# An antibody Fv against a Bet v I/major latex protein domain

The starting design was an antibody Fv directed at a Bet v I/Major latex protein domain-containing protein from Thalictroideae. All structures and binding effects described here were predicted by computer, and none was measured.

Target sequence: MAEQKQWKKWQAKLSAKLTGSSTDQIWPLLEDYCNIHKWLQVLDTCYHVEGSPDPGQPGCIRYCSGPAIPVDKDGDTIIWANEKLLIMDPVERYLSYEINENNTGFDNYVATIKVVPGDNDNQNGCEIEWSFVSNPIKGLTLENFVSYIRSNLDTMAKRMEVATQAV

Starting design: VH: QVQLVQSGAEVKKPGASVKVSCKAFGYTLTDYFIHWVRQAPGQGLEWVGWIEPFNGETNYAQKFQGRVTMTRDTSISTAYMELSRLRSDDTAVYYCARLFQLRPIIDIWGQGTMVTVSS VL: DIQMTQSPSSVSASVGDRVTIACRASESIEDVLNWYQQRPGKAPQLLIYAADLLASGVPSRFSGSGSGTDFTLTINSLQPEDFATYYCQQMDSSPSTFGGGTKLEIK

Folding the sequences together gives this model.
Amino acid sequence: MAEQKQWKKWQAKLSAKLTGSSTDQIWPLLEDYCNIHKWLQVLDTCYHVEGSPDPGQPGCIRYCSGPAIPVDKDGDTIIWANEKLLIMDPVERYLSYEINENNTGFDNYVATIKVVPGDNDNQNGCEIEWSFVSNPIKGLTLENFVSYIRSNLDTMAKRMEVATQAV
Amino acid sequence: QVQLVQSGAEVKKPGASVKVSCKAFGYTLTDYFIHWVRQAPGQGLEWVGWIEPFNGETNYAQKFQGRVTMTRDTSISTAYMELSRLRSDDTAVYYCARLFQLRPIIDIWGQGTMVTVSS
Amino acid sequence: DIQMTQSPSSVSASVGDRVTIACRASESIEDVLNWYQQRPGKAPQLLIYAADLLASGVPSRFSGSGSGTDFTLTINSLQPEDFATYYCQQMDSSPSTFGGGTKLEIK
Repeated sequence: MAEQKQWKKWQAKLSAKLTGSSTDQIWPLLEDYCNIHKWLQVLDTCYHVEGSPDPGQPGCIRYCSGPAIPVDKDGDTIIWANEKLLIMDPVERYLSYEINENNTGFDNYVATIKVVPGDNDNQNGCEIEWSFVSNPIKGLTLENFVSYIRSNLDTMAKRMEVATQAV
Repeated sequence: QVQLVQSGAEVKKPGASVKVSCKAFGYTLTDYFIHWVRQAPGQGLEWVGWIEPFNGETNYAQKFQGRVTMTRDTSISTAYMELSRLRSDDTAVYYCARLFQLRPIIDIWGQGTMVTVSS
Repeated sequence: DIQMTQSPSSVSASVGDRVTIACRASESIEDVLNWYQQRPGKAPQLLIYAADLLASGVPSRFSGSGSGTDFTLTINSLQPEDFATYYCQQMDSSPSTFGGGTKLEIK
């Protein structure tokens, strides 16, 4: 039963273009691992889990939580997840993390977020690439999940653009 | 308390437009999608489309593409649906409803707005 | 578009009866299927999501089952407040579509 679920992996790679904000401006915002809630509208809280490695070191766990979801079986349940850093590479400007304990249905989810220089039409900007591999999530299709990741990526890009242009 | 409160009933002539409002109370509008669903008298439910209030992105059922426009004003926590070139078969109760995208379900519905299109 | 077919279109039953309502999708929607109850003059209310999970506050006499294309809603031991119209909805793909509804009437 559990072994066959792993044979039906979901995967995708999405990107968002940022104009006017360079890789040097954007990467530090992602590198600040335990402050991801600043960039994602779905999260209210993010903090370093005591006892895990220091922020920025592999094995660091960030606790992320968002608003209540009133339709869960227990009523007003706060969504949450522990997200364990697997790789932080400031030279290539990417990080990878997995979701461990959570109440949102993530199952063996691993993501990589990378910041790359803009292409020919965006030489002063950059792109954020968000890729993942995951087992299927109950009540969702891959299309639903990709749409959810797309929404989060676009919000992140917009908030980061605003934050780096206000300086 | 969490709720969505819609504007009042409208009577329109064929060819006119209608704009229905949907005000959010008790939660942050931009945290959830707003879906619009209609129900003609004595008929079932029909999905019209959604708006993501944070960025204004929309998705419309093909049947309404070119006639429907969904917008929002986050400063007053309000979403809007405008339907143009009204026909008699657009007569329906129009509902706004919220959805958290990682739970693709509609959990809170507005009270509905009756739009009557008659000559 | 994914067509959702409900059956029966109406059913008459007595308090205490067990009723089963069927919903069939024209193509696989995996388990992304919701059930709603609508009383006359009211907005719909969520009963079941992800095919078989009860929404908050929904009595345990309601249950859902199915995956792929064939789904059922079961009400064990009908109560007077259960006489309403029931709709299934797929949220698998755009446009989201509803079944035609099943009206549950008192016998």

Binder residues carry H: for the heavy chain or L: for the light chain, each numbered sequentially, and target residues have no prefix.

CDR-H3 lay between the target's I69–D72 loop and the helix carrying S147 and Y148, while CDR-H2 reached S151, T155 and Q41. The light chain gathered around the K138–T141 loop and also met V71 and N144. Each mutant was made from, and compared with, the best design so far, called the template.

## The P70 and K138 loops

With H:D107L and L:D52Y together, the modelled interface deteriorated. H:D107 had rested against P70, and L:D52 had formed a salt bridge with K138. The mutant could not be placed reliably. Losing the charge beside K138 was a plausible cause, though neither replacement was tested alone.

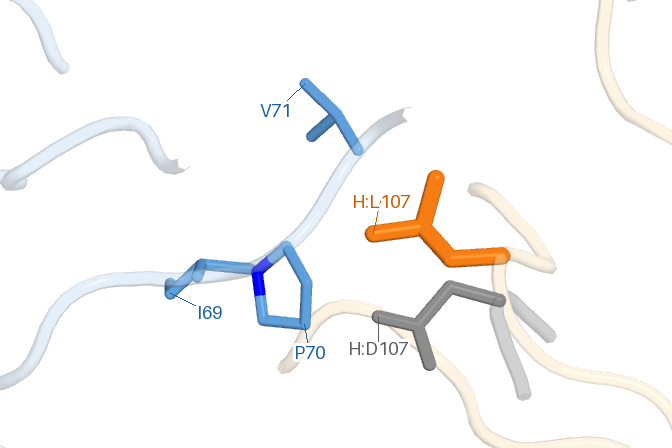
H:D107L beside I69, P70 and V71, with the old side chain gray, the new one orange and target residues blue. Here and below, any dashes link polar atoms that lie close in one sampled model; the text counts only contacts that most of the models share.

L:A50G and L:L53H, both in CDR-L2, made the modelled interface deteriorate. Both original residues had pressed against K138, and the backbone of L:A50 had hydrogen-bonded to it. No dependable pose emerged, but glycine and the more polar histidine may have offered poorer cover for the lysine's hydrocarbon stem.

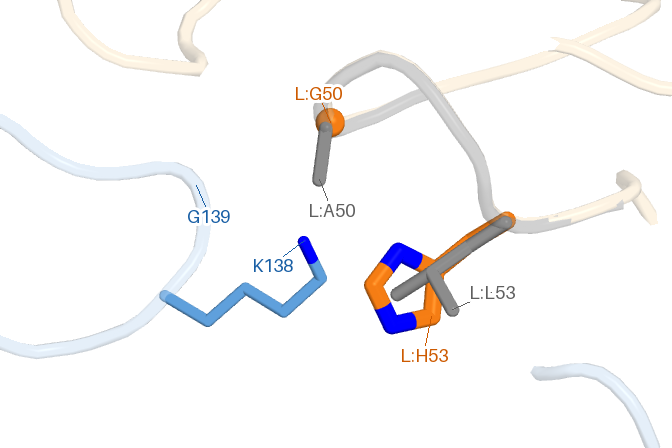
L:A50G and L:L53H laid onto the template's pose, near K138 and G139.

H:D107K alone left the modelled interface about as good as before, and the template was kept. Packing against P70 gave way to a glancing contact with D72. The pose shifted: H:L102 gained L140, H:F54 lost Q41 and T155, and L:M91 lost its backbone hydrogen bond to N144. This tolerance of charge reversal suggested that the acid was not essential.

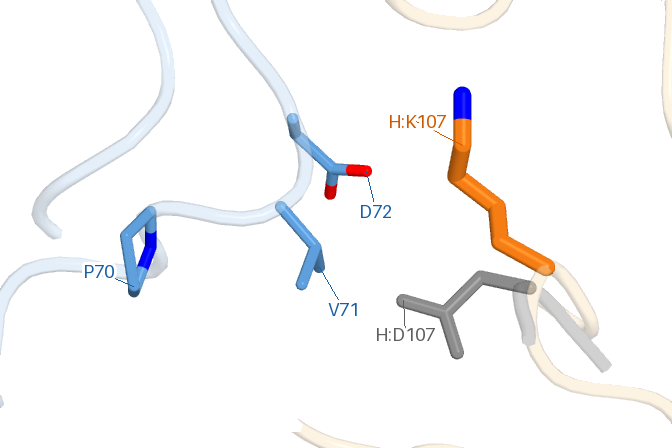
H:D107K beside P70, V71 and D72.

## CDR-H2 and neighbouring loops

When H:N55S in CDR-H2 was paired with L:S94D in CDR-L3, the modelled interface deteriorated. Neither original residue had touched the target consistently, and the mutant's placement was uncertain, so the contacts did not explain the result.

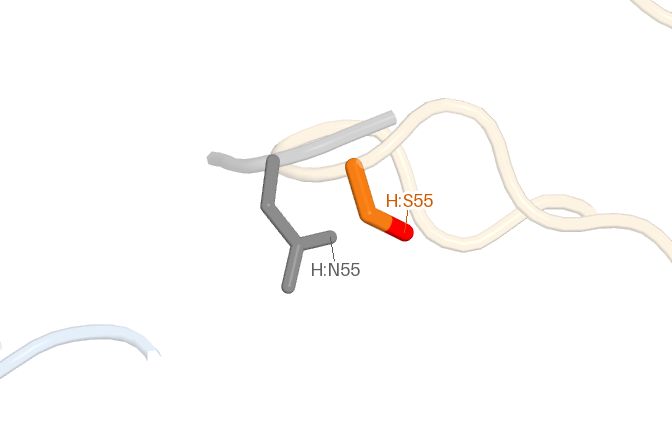
H:N55S, with no target residue close enough to be drawn.

The mutant carrying H:E52N and H:I105A showed a deterioration of the modelled interface. H:E52 had hydrogen-bonded to S151, and H:I105 in CDR-H3 had leaned on V71. The shorter side chains may have fallen short of these partners, although there was no trustworthy pose to check.

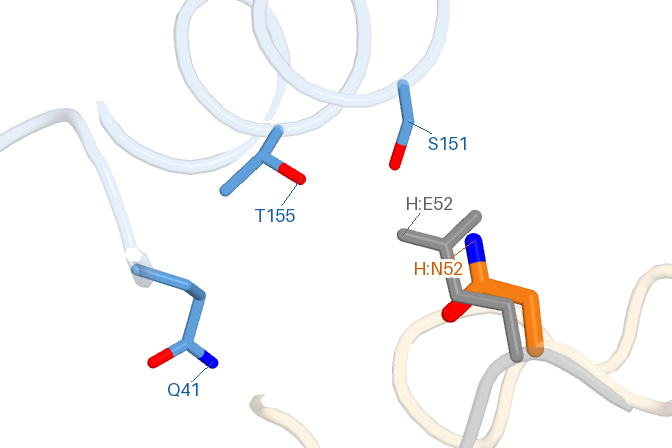
H:E52N with Q41, S151 and T155.

## Around K138 and I69

L:D31W with L:A50K caused the modelled interface to deteriorate. L:D31 in CDR-L1 had made a salt bridge to K138 and a hydrogen bond to the G139 backbone, while L:A50 also held K138. The pose became uncertain. Removing an acid while adding bulk and positive charge probably suited the target's lysine poorly.

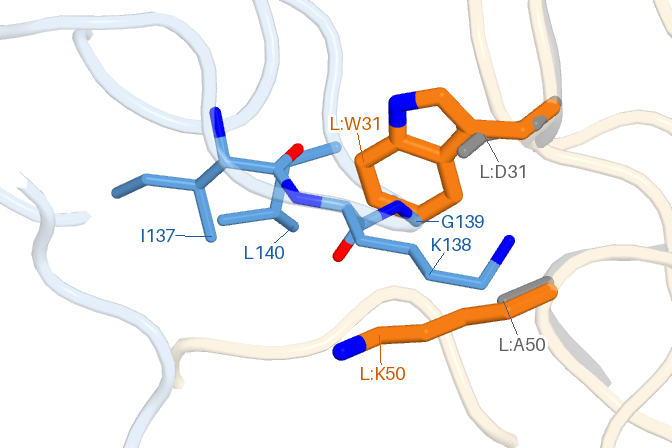
L:D31W and L:A50K laid onto the template's pose, beside I137–L140.

After H:R103E and L:V32G, the modelled interface deteriorated and no clear pose remained. H:R103 had lain against I69 and paired with D72, and L:V32 had covered G139 and L140. Glutamate could have repelled D72, and glycine left no side chain for packing, but the two effects could not be separated.

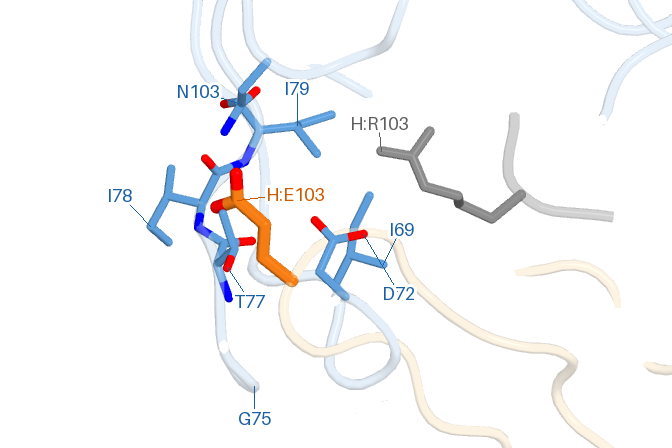
H:R103E laid onto the template's pose, with surrounding residues including I69, D72, I79 and N103.

Combining H:T30V with L:L53Y led the modelled interface to deteriorate. H:T30 in CDR-H1 had only grazed Q41, whereas L:L53 had sat against K138. Without a reliable pose, either the lost threonine hydroxyl or the larger ring by the lysine remained a possible cause.

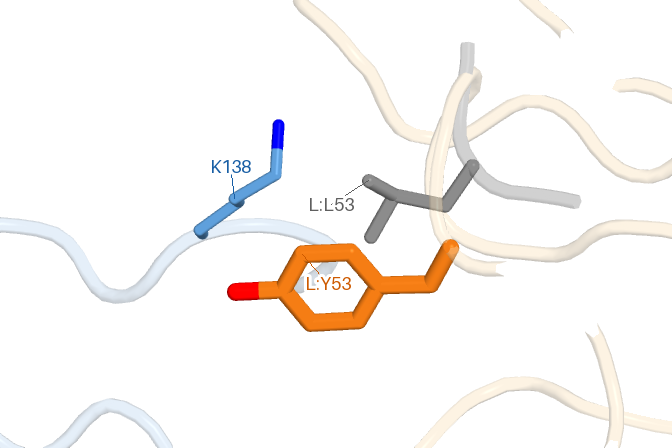
L:L53Y beside K138.

With the single replacement L:D31Y, the modelled interface deteriorated. The new contacts were unresolved, but neutral tyrosine could not reproduce the salt bridge to K138. Together with the earlier tryptophan mutant, this suggested that a small acid fitted here better than an aromatic ring.

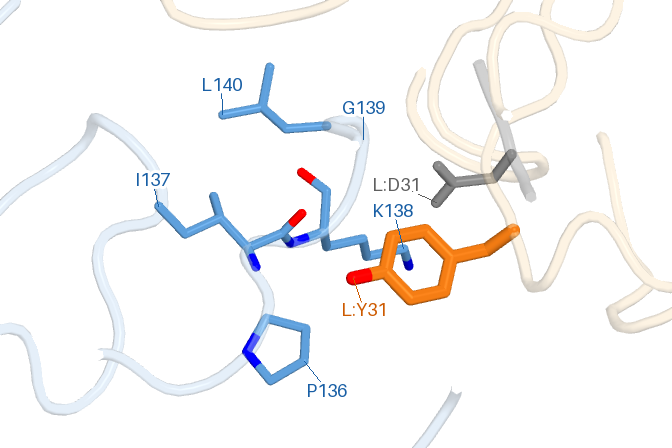
L:D31Y beside the target's P136–L140 stretch.

H:E52I and H:F100W together brought a deterioration of the modelled interface, with no convincing placement. Isoleucine could not keep the glutamate's hydrogen bond to S151, and tryptophan may have been too large where phenylalanine had met I69. Either could have been responsible.

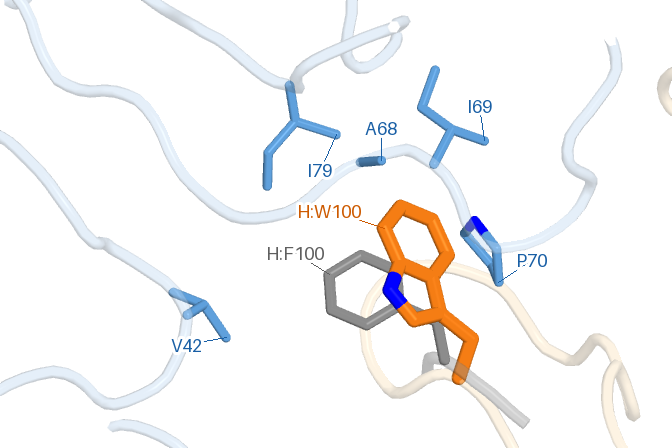
H:F100W among V42, A68, I69, P70 and I79.

## The L140 patch

With H:P104V in CDR-H3, the modelled interface improved greatly, and this mutant became the template. Proline had contacted L140, and valine kept that contact while also reaching N144 on the helix. Elsewhere, H:V2 gained P70 and H:F54 lost Q41. The branched side chain may have filled this spot better, or release from proline's backbone constraint may have let the loop settle.

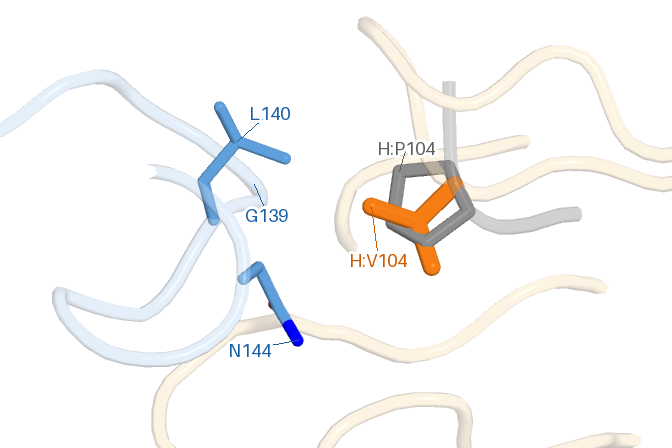
H:P104V beside G139, L140 and N144.

L:V32L, made on this new template, caused the modelled interface to deteriorate sharply. Valine had fitted against G139 and L140, whereas the leucine mutant had no well-defined pose. Since both are hydrophobic, the likely issue was shape, with little room for a longer side chain against the target loop.

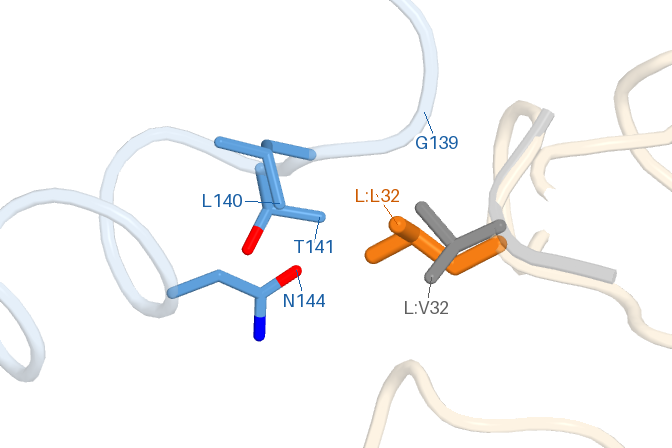
L:V32L laid onto the template's pose, near G139, L140, T141 and N144.

## The Q41 edge and the middle of CDR-H3

H:D31L and L:D92A improved the modelled interface, and both were carried forward. In the template, H:D31 had contacted Q41 and formed a salt bridge with R159; leucine kept only the Q41 contact. L:D92 had rested on T141, while alanine just brushed T141, E143 and N144.

H:T30 gained hydrogen bonds to Q41, H:Q101 bonded to the S147 backbone, and H:F100 lost I69. The new bonds, or removal of an acid near E143, may have outweighed the lost salt bridge, but neither replacement could be credited alone.

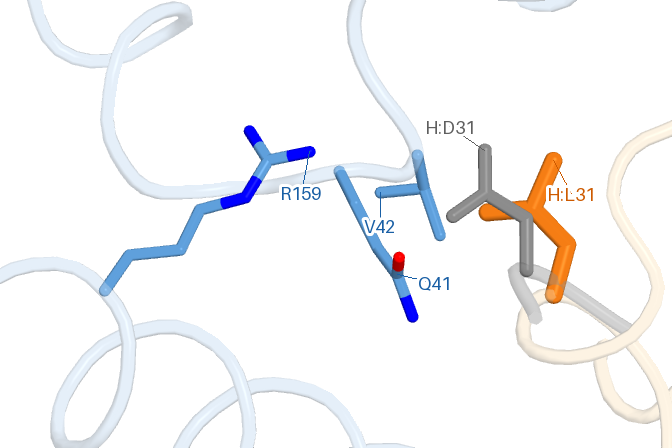
H:D31L with Q41, V42 and R159.

When the reversion H:L31D was combined with H:R103F, the modelled interface deteriorated severely. The restored aspartate scarcely reached Q41, against which leucine had packed. H:R103, which in this template hydrogen-bonded to the backbone of the target's N103, gave way to a ring lying against T104, F106 and Y148.

The pose shifted, bringing H:L102 onto L140 and H:I106 onto V71. Hydrogen bonds were lost between the H:T30 backbone and Q41, H:E52 and S151, and H:Q101 and the S147 backbone. The new packing apparently did not make up for these losses.

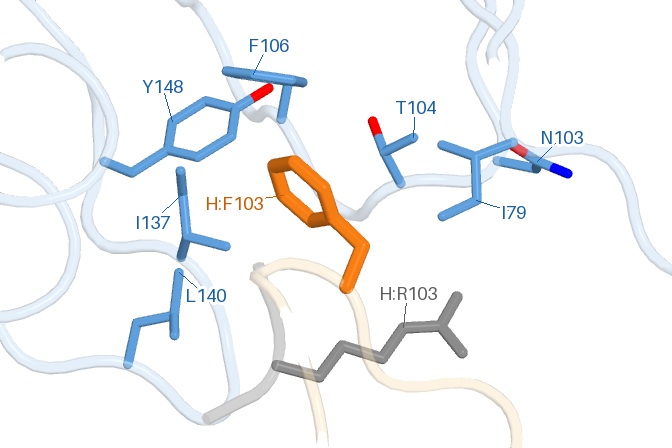
H:R103F among target residues including N103, T104, F106 and Y148.

Pairing H:R103F with H:I106F improved the modelled interface, and the mutant became the template. In place of arginine's bond to N103, H:F103 here nestled against P70, V71, K73 and I79. Neither H:I106 nor H:F106 made a lasting target contact. H:F100 gained P67 and H:I105 gained P70, while the H:T30 backbone lost its bond to Q41.

H:R103F thus appeared in both a better and a much worse mutant, with its ring on different surfaces. Its value probably depended on context: H:F106 may have shaped the loop from within, and keeping H:L31 may also have mattered.

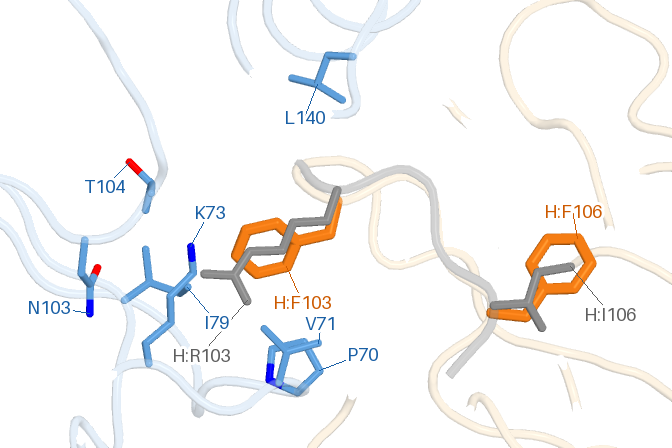
H:R103F and H:I106F, with target residues including P70, V71, K73 and I79.

## What the target wants from a binder

The best design overall carried H:D31L, H:R103F, H:P104V, H:I106F and L:D92A, and its modelled interface was confidently placed and greatly improved over the start.

Final design: VH: QVQLVQSGAEVKKPGASVKVSCKAFGYTLTLYFIHWVRQAPGQGLEWVGWIEPFNGETNYAQKFQGRVTMTRDTSISTAYMELSRLRSDDTAVYYCARLFQLFVIFDIWGQGTMVTVSS VL: DIQMTQSPSSVSASVGDRVTIACRASESIEDVLNWYQQRPGKAPQLLIYAADLLASGVPSRFSGSGSGTDFTLTINSLQPEDFATYYCQQMASSPSTFGGGTKLEIK

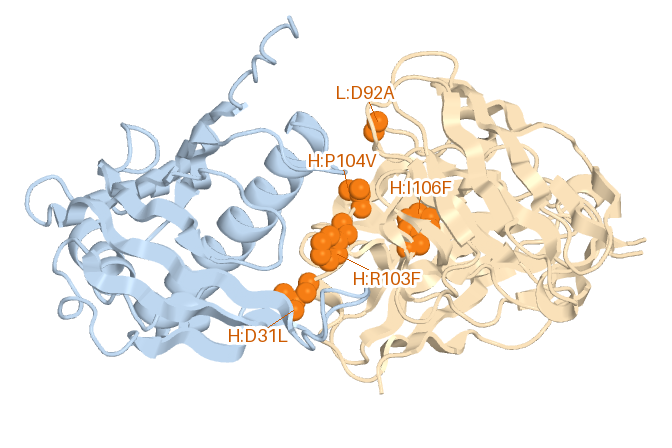
The whole final complex, with the target pale blue, the binder pale orange and side chains that differ from the start as orange spheres.

The predictions favored a largely hydrophobic CDR-H3, with H:F100, H:F103 and H:I105 around P70, and H:L102 against T104, F106 and Y148. H:V104, against L140 and N144, gave the clearest gain from a single replacement. Polar H:Q101 hydrogen-bonded to S147 and S151, while aromatic H:F54 covered D154, T155 and K158. H:L31 with L:A92, and H:F103 with H:F106, were supported only as pairs.

On the light chain, the predictions favored the acids L:D31 and L:D52 around K138, nonpolar packing from L:A50 and L:L53, and compact L:V32 against G139 and L140. They argued most directly against an aromatic ring in place of L:D31 and a longer side chain in place of L:V32. Paired replacements also cautioned against adding bulk or positive charge near K138, replacing H:E52, or assuming that H:F103 would help in any background.